# Fitting a nanobody to a Paramecium C2 domain-containing protein

This site on a C2 domain-containing protein from Paramecium poses a mixed chemical problem. Its strands expose hydrophobic side chains, while neighboring loops offer carboxylates and backbone groups. A binder that covers both must compensate for the water it strips from the polar parts.

Target sequence: MKCEVKTVKLKILGLTDLSKIIRNSSYEIKVYFGGARQSTKILNYYVASEQIEINQDLELNSIHGKQLQFWLFDKLKNKFIGAGSYELSDNQVEGFQLLDLKIDTVITCVLMFELIVEVKDIYQPVILEDDNVILKKDDSEEKRKEQERLEQEEKLRKQQEEERRLLQKQNKVSIVTLTDRYVEDQSYY

Starting nanobody: QVQLVESGGGLVQPGGSLRLSCVASGFSIGGPGVSILGWFRQAPGKEREGLSLILGGPDGSTSYSDSVKGRFTISRDNAKNTVYLQMNSLKPEDTAVYYCVARLRVGDDGYLYWGQGTQVTVSS

Predicted structure:
């Protein structure tokens, strides 16, 4: 049985615009893509700052996923802080993205992330309990070769930088928040 | 009326440098309602991507995408109401239209303003 699997490789860079985020607490971002789910490590926020730096890589696979959903929780107080959705296009979406996290219409903070989307055909998918597709994990020699490849890439990166990495920025999720609004703001004039 | 006007683009050889400027009008870039100041670019045939940001407040911290980290530097001069992007070690892949952006928070909403863009071409 053949199916297309979308793999989203995320780099969660951080949270900013933190005026509504309470200090002296711990936070977690849950990310959903179709039936797939991942979470960041616990994010401590004790000293007021302009961002909570995260820099965590997450990977999600789904046959049915069309959008990423990000949910921010205060883990210490067990409280929902905000959520946002990022719509994937049929094109590969790469690059640095900004996403408002909201409760109802109130923006609580801004999420910064990068993503790469890969599409792959598989012929016998392994489906787990939560309807997520996990590509079958096999072999150890390919992992050793991948480690060697990563080391080679790191050397090239020191010389050539990330310019070879195609980061395609898609601000589609932000069409409503980034491009379609006008601000007639009197407080800054 | 909020406006952002970029300048400083042009033709440069690989390995060269350019400094982009973005003059803001209609608001103070150091003001309390400004949550993000930054630079995006759009290369031919590609979608727009974010490069660097200055985050909130007068002492805002900076963030960079991996593709430009170490080569590009964002800065600002609040007295001149201007945001800069210093671009070093330029490559043909950096060829794009570069846009200045500002995010202003009005009540519970955030609004993003874009400049008209300035062309940067890196070619031998």
């Amino acid at each position: 049985m053949k199916c297309e699997v979308k793999t989203v490789k995320l780099k969660i860079l951080g949270l900013t615009d933190l005026s509504k985020i309470i200090r002296n607490s711990s936070y977690e971002i849950k990310v959903y893509f179709g039936g797939a789910r991942q979470s960041t490590k616990i994010l401590n926020y004790y000293v007021a700052s302009e961002q909570i730096e995260i820099n965590q890589d997450l990977e999600l696979n789904s046959i049915h996923g069309k959008q990423l959903q990000f949910w921010l929780f205060d883990k210490l107080k067990n409280k929902f802080i905000g959520a946002g959705s990022y719509e994937l296009s049929d094109n590969q979406v790469e690059g640095f993205q900004l996403l408002d996290l909201k409760i109802d219409t109130v923006i609580t903070c801004v999420l910064m992330f990068e993503l790469i989307v890969e599409v792959k055909d598989i012929y016998q998918p392994v489906i787990l309990e939560d309807d997520n597709v996990i590509l079958k994990k096999d072999d150890s020699e390919e992992k050793r070769k991948e480690q060697e490849r990563l080391e080679q890439e790191e050397k090239l990166r020191k010389q050539q930088e990330e310019e070879r990495r195609l980061l395609q920025k898609q601000n589609k999720v932000s069409i409503v928040t980034l491009t379609d609004r006008y601000v007639e703001d009197q407080s800054y004039y | 009326q909020v406006q952002l006007v970029e300048s400083g683009g042009g033709l440069v050889q690989p390995g060269g440098s350019l400094r982009l400027s973005c003059v803001a009008s209609g608001f103070s870039i150091g003001g309390p309602g400004v949550s993000i100041l930054g630079w995006f670019r759009q290369a031919p045939g590609k979608e727009r991507e974010g490069l660097s940001l200055i985050l909130g407040g007068p002492d805002g911290s900076t963030s960079y995408s991996d593709s430009v980290k170490g080569r590009f530097t964002i800065s600002r001069d609040n007295a001149k109401n201007t945001v800069y992007l210093q671009m070093n070690s330029l490559k043909p892949e950096d060829t794009a239209v570069y846009y200045c952006v500002a995010r202003l928070r009005v009540g519970d909403d955030g609004y993003l303003y874009w400049g008209q863009g300035t062309q940067v071409t890196v070619s031998s």

All structures and binding effects here are computed, so experiments might tell a different story. Numbering runs sequentially along each chain and follows no antibody scheme.

At the start, binder I36, L53 and L55 rest against target L98, F96 and M112, respectively. Binder D66, R103 and R105 form salt bridges with target K11, D100 and D17. Each step makes substitutions in the parent, the best design so far, and is judged against it.

## Step 1: S35R and S61T

With S35R in CDR1 and S61T in CDR2, the modelled interaction gets stronger. Binder S35 simply lies against target D17, whereas arginine keeps that contact and forms salt bridges with target D17 and E50. Binder position 61 gives up a backbone hydrogen bond to target E50 and only grazes Q51, and binder R105 stops packing against target I107.

The new charge pairs plausibly outweigh those losses, although neither substitution is tested alone. Both are carried forward.

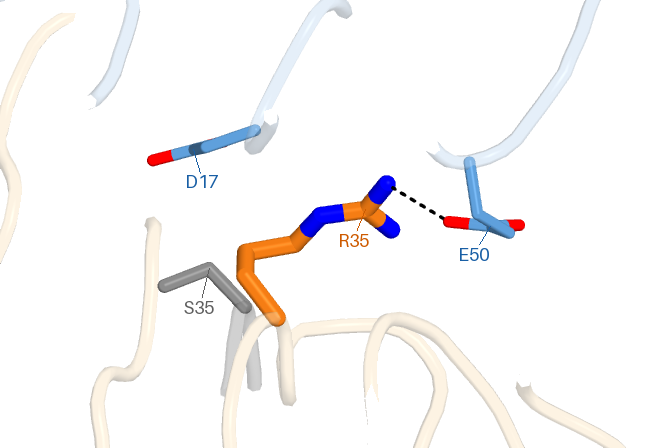
S35R beside target D17 and E50, with the old side chain in gray, the new one in orange and target residues in blue. Throughout, dashed lines are the polar contacts of just the one model drawn; the text counts only contacts that most of the models share.

## Step 2: I29L, L53D and V106L

The combination of I29L, L53D and V106L is predicted to bind far more weakly. Binder I29 in CDR1 and V106 in CDR3 have no lasting target contacts, but L53 in CDR2 sits against target F96. The variant has no reliable placement on the target. Burying a carboxylate against an aromatic ring is costly, making L53D the likeliest suspect. The parent stays.

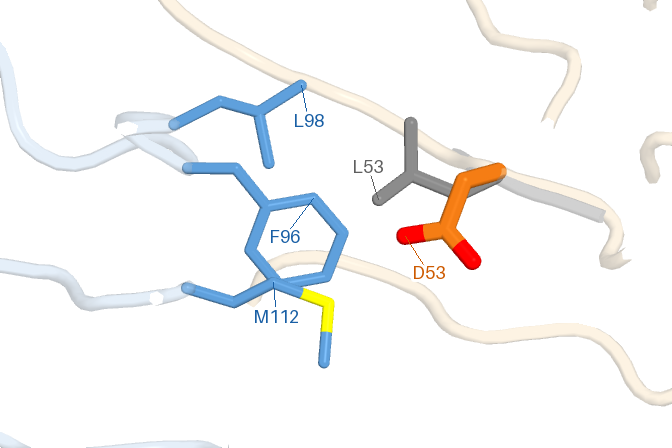
L53D overlaid on the parent's pose, near target F96, L98 and M112.

## Step 3: V106S, Y111T and L112T

Together, V106S, Y111T and L112T are expected to reduce affinity sharply. None of these CDR3 residues consistently touches the target in the parent, so contacts do not explain why a well-defined complex disappears. Replacing three hydrophobic or aromatic side chains with small polar ones may disturb the loop's own shape. The set is dropped.

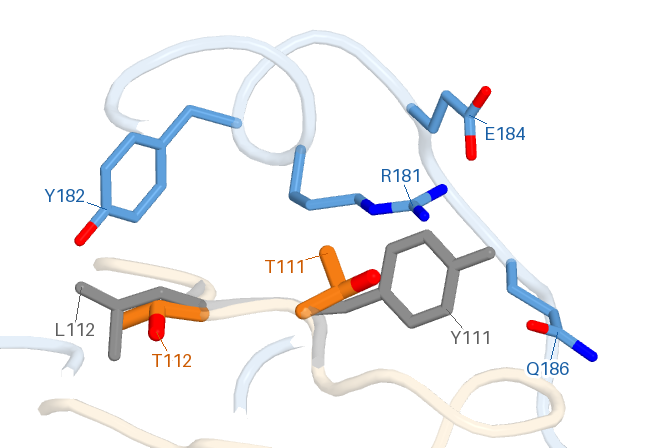
Y111T and L112T overlaid on the parent's pose, with target R181, Y182, E184 and Q186.

## Step 4: L112T

On its own, L112T is predicted to stabilize the complex. Neither leucine nor threonine holds a target contact here. Elsewhere, binder R105 gains a hydrogen bond to target S19, and binder D108 loses its packing against target K20, which suggests an indirect adjustment of CDR3.

L112T joins the parent. The loss in step 3 therefore probably involves V106S or Y111T, alone or in combination.

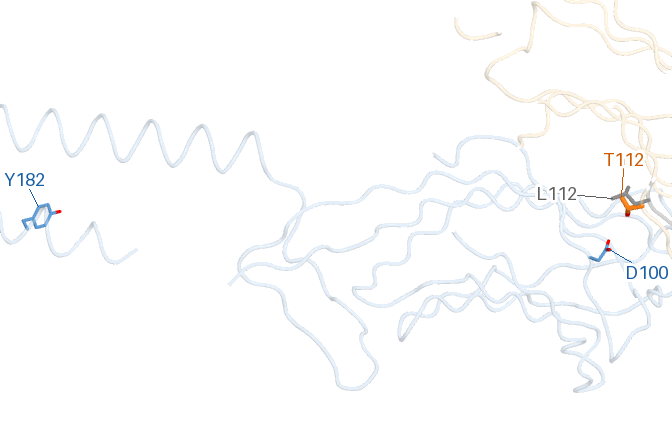
L112T with target D100 and Y182.

## Step 5: G33S, D108G and G110R

Introducing G33S, D108G and G110R is expected to enhance affinity. In CDR3, G110 only brushes target I107. R110 lies against target D17 and I107, hydrogen-bonds to both backbones and forms a salt bridge with D17. Arginine suits such a spot because its long side chain ends in a charged group with several hydrogen-bond donors.

D108G removes a salt bridge to target K20, and binder position 33 in CDR1 remains without a steady partner. The binder framework gains contacts with target S89 and E114, while binder L55 and R103 lose some packing. G110R is the most visible explanation, but its share is not isolated. All three substitutions enter the parent.

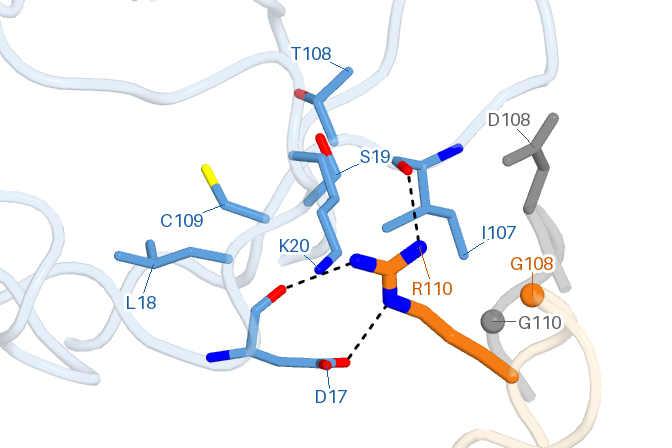
G110R and D108G with target residues including D17, K20 and I107.

## Step 6: G31I, T61S and R110F

The modelled interaction gets much weaker with G31I, T61S and R110F, and no convincing bound arrangement emerges. Phenylalanine cannot reproduce the salt bridge or side-chain hydrogen bonds of binder R110. Binder G31 and T61 have little or no target contact, although replacing glycine could strain CDR1. The parent is unchanged.

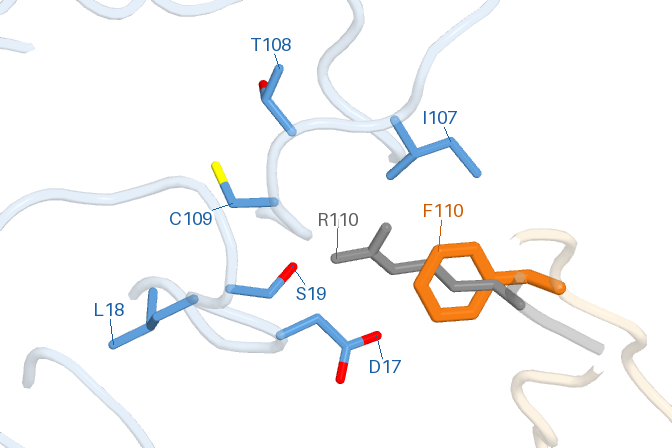
R110F among target D17 to S19 and I107 to C109.

## Step 7: R35F, L53N and R110I

R35F, L53N and R110I are predicted to destabilize the complex severely, leaving its geometry uncertain. In the parent, binder R35 pairs with target E50, binder R110 pairs with target D17, and binder L53 covers target F96 and L98. The variant offers hydrophobic groups to the acids and a polar amide to the hydrophobic patch. Any of these mismatches could matter, and none is kept.

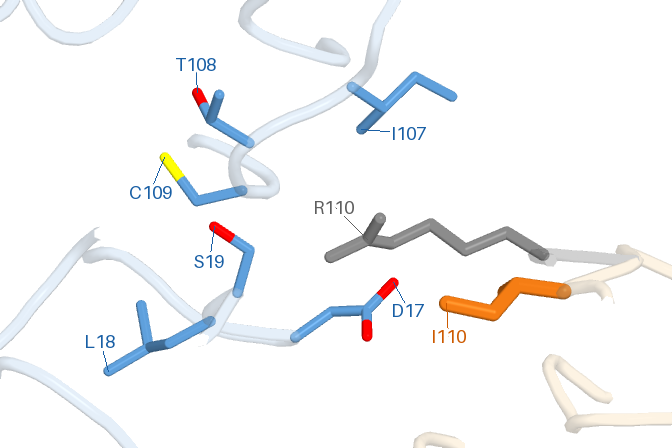
R110I overlaid on the parent's pose, near target D17 and I107.

## Step 8: R103Y, R105K and R110L

A variant carrying R103Y, R105K and R110L is predicted to bind much more weakly, with no dependable pose. All three CDR3 arginines form salt bridges with target D17 in the parent, and binder R103 also reaches target D100. Only the lysine retains a positive charge, and it may not match the hydrogen bonds from binder R105 to the backbone of target D17 and L18. The parent keeps its arginines.

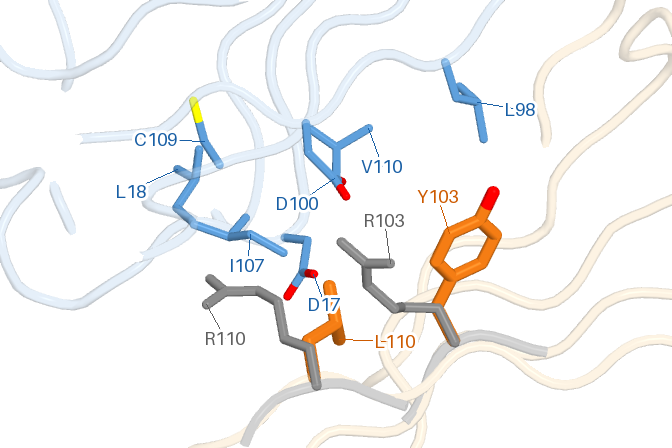
R110L and R103Y overlaid on the parent's pose, near target D17, D100 and I107.

## Step 9: G56S, G57S and R110L

G56S, G57S and R110L are expected to reduce affinity greatly, and the binder cannot be placed with confidence. Leucine lacks the polar end that binder R110 presents to target D17. In CDR2, G56 skims target E50 and G57 makes a backbone hydrogen bond to it. Either loop could account for the loss, and the variant is set aside.

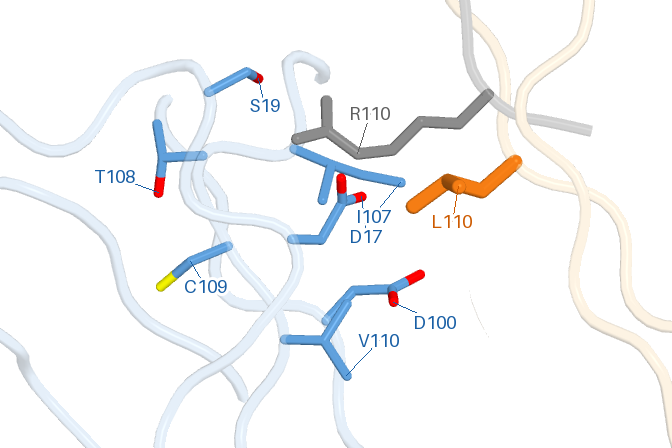
R110L with target residues including D17, D100 and I107.

## Step 10: G57S and D109V

With G57S and D109V, the modelled interaction gets far weaker. A bound pose persists, but binder S57 lacks glycine's backbone hydrogen bond to target E50. Binder position 109 in CDR3 has no stable contact before or after.

Binder I36 also loses its packing against target V110. New contacts from binder E49 to target E94 and from binder R110 to target S19 apparently do not compensate. The lost hydrogen bond casts suspicion on G57S without clearing D109V, and the parent stands.

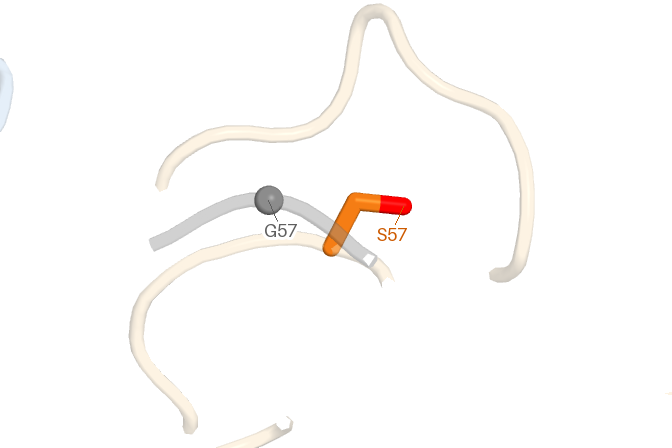
G57S with the parent overlaid on the variant's pose, and no target residue near enough to draw.

## Step 11: P58A and R110E

Pairing P58A with R110E is predicted to destabilize the complex greatly, and no clear binding mode remains. Glutamate would put a negative charge beside target D17, probably turning attraction into repulsion. Binder P58 has only a glancing contact with target E50, but its ring may help shape CDR2. Neither substitution is retained.

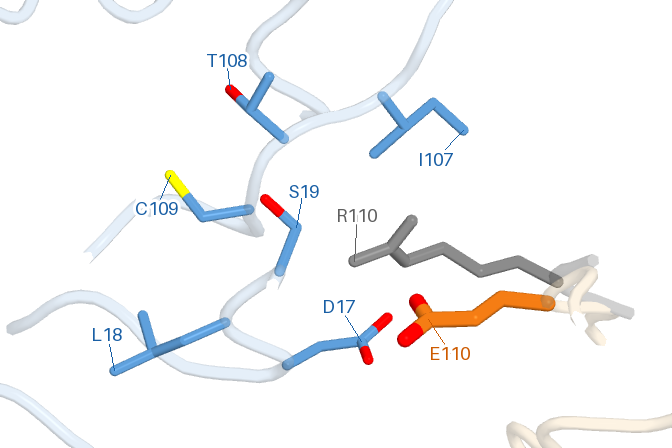
R110E overlaid on the parent's pose, near target D17, S19 and I107.

## Step 12: R103N, R105H and R110Y

Much weaker binding is predicted for R103N, R105H and R110Y, with no trustworthy pose. These side chains can all form hydrogen bonds, yet all are mostly uncharged at neutral pH. Polarity alone seems unable to replace the arginines' charge and reach around target D17 and D100. The parent remains in place.

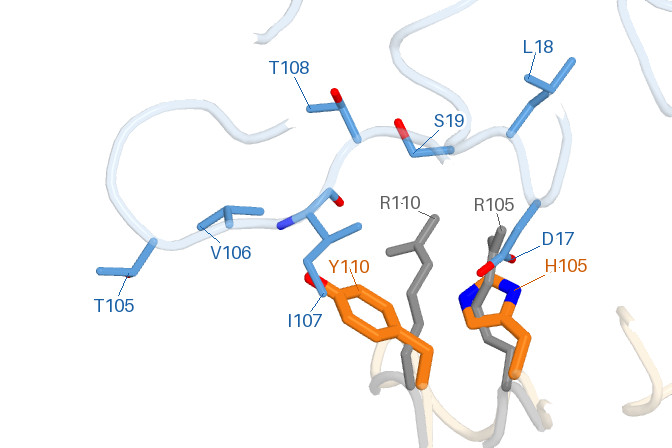
R110Y and R105H overlaid on the parent's pose, near target D17, L18 and I107.

## Step 13: L53K, L55E and R110P

L53K, L55E and R110P are expected to reduce affinity steeply, and the variant finds no settled position. Charges replace the two CDR2 leucines that cover target F96, L98 and M112. Proline also removes a salt bridge to target D17 and restricts the CDR3 backbone. These possible costs cannot be separated, and all three substitutions are discarded.

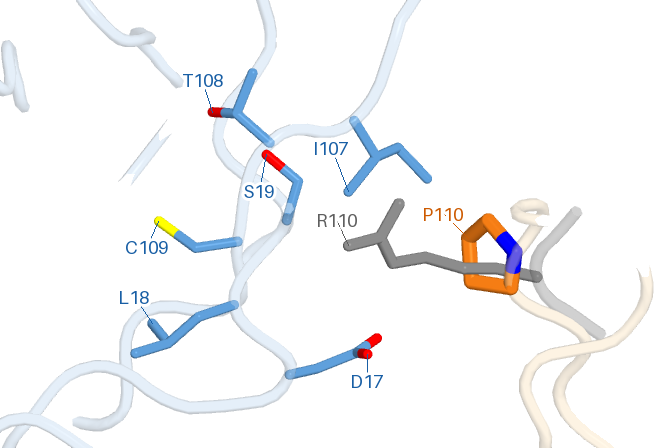
R110P overlaid on the parent's pose, near target D17 and I107.

## Step 14: G56H and G57N

After G56H and G57N, the modelled interaction gets much weaker and the pose becomes unreliable. Only the two binder glycines beside target E50 change, so this stretch of CDR2 matters even with the arginines intact. Larger residues may crowd the loop or alter its path. The parent keeps both glycines.

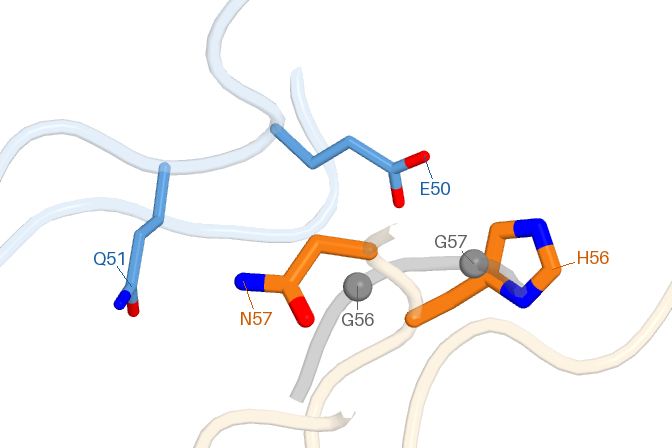
G56H and G57N overlaid on the parent's pose, with target E50 and Q51.

## Step 15: G57R

G57R alone is predicted to destabilize the complex severely. An arginine near target E50 might seem attractive, but no credible pose results. Since the serine and asparagine variants also fare badly, the backbone hydrogen bond from binder position 57 may depend on glycine's small size or conformational freedom. The substitution is not adopted.

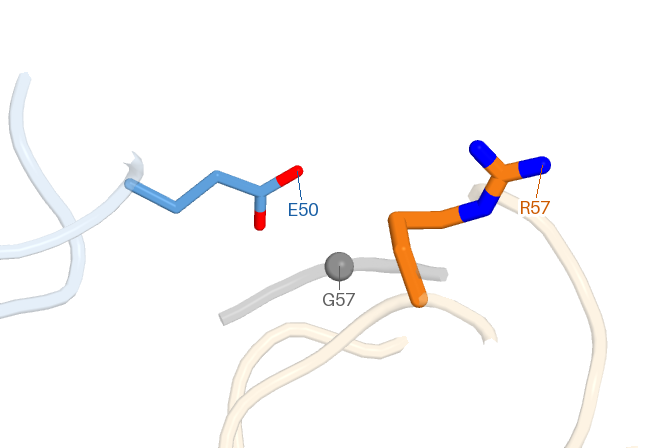
G57R overlaid on the parent's pose, beside target E50.

## Step 16: L53Y

The L53Y variant is predicted to bind far more weakly, and its placement is uncertain. Binder L53 fits against target F96 and L98. Tyrosine could in principle stack with phenylalanine, but it adds bulk and a hydroxyl group. Together with the aspartate, asparagine and lysine variants, this suggests a need for a nonpolar side chain of about leucine's size. The parent is retained.

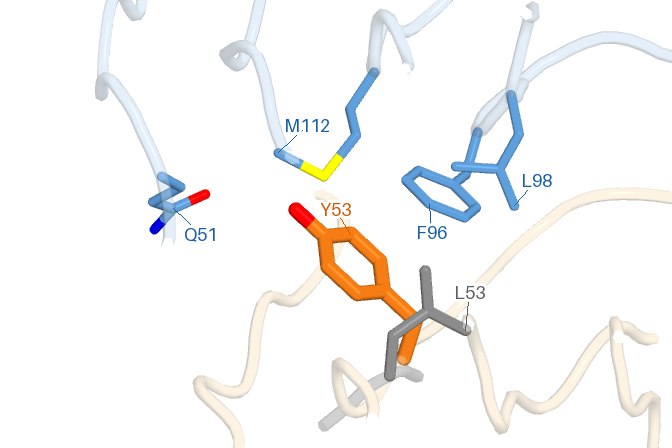
L53Y with target Q51, F96, L98 and M112.

## What the predictions favor

The best design comes from step 5 and carries G33S, S35R, S61T, D108G, G110R and L112T. It has a confidently modelled interface and is predicted to bind far more tightly than the starting nanobody.

Final sequence: QVQLVESGGGLVQPGGSLRLSCVASGFSIGGPSVRILGWFRQAPGKEREGLSLILGGPDGTTSYSDSVKGRFTISRDNAKNTVYLQMNSLKPEDTAVYYCVARLRVGGDRYTYWGQGTQVTVSS

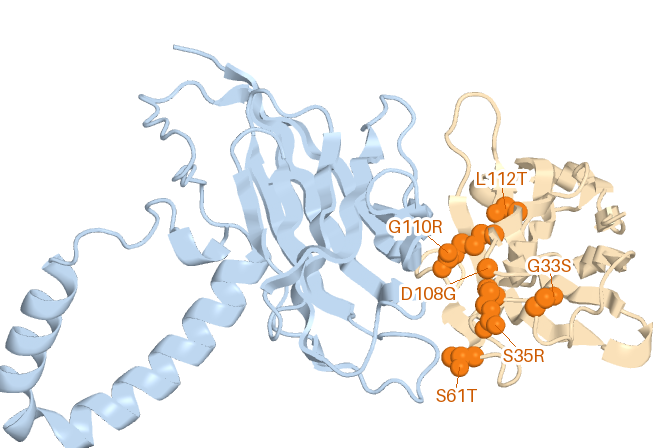
The final complex, with the target in pale blue, the binder in pale orange and side chains that differ from the start as orange spheres.

The predictions favor arginines facing the target's acids. Binder R35 pairs with target E50, while binder R103, R105 and R110 converge on target D17 and also engage target D100 or nearby backbone groups. Every variant that replaces R110 fares much worse, although each carries other substitutions too.

On the strands, they favor aliphatic side chains: binder L53 against target F96 and L98, binder L55 against target M112, and binder I36 against target T16 and V110. The framework extends this surface, with binder F40 on target L98, binder residues 45 to 50 along target S89 to Q97, and binder D66 paired with target K11, though no step tests these positions. Glycine is preferred at binder position 57, and threonine over leucine at 112, apparently for an indirect reason.

The clearest substitutions to avoid are G57R and L53Y, each of which alone is expected to reduce affinity greatly. The combined substitutions also argue against enlarging the CDR2 glycine pair, placing charged or polar groups on the hydrophobic patch, and removing positive charge around target D17.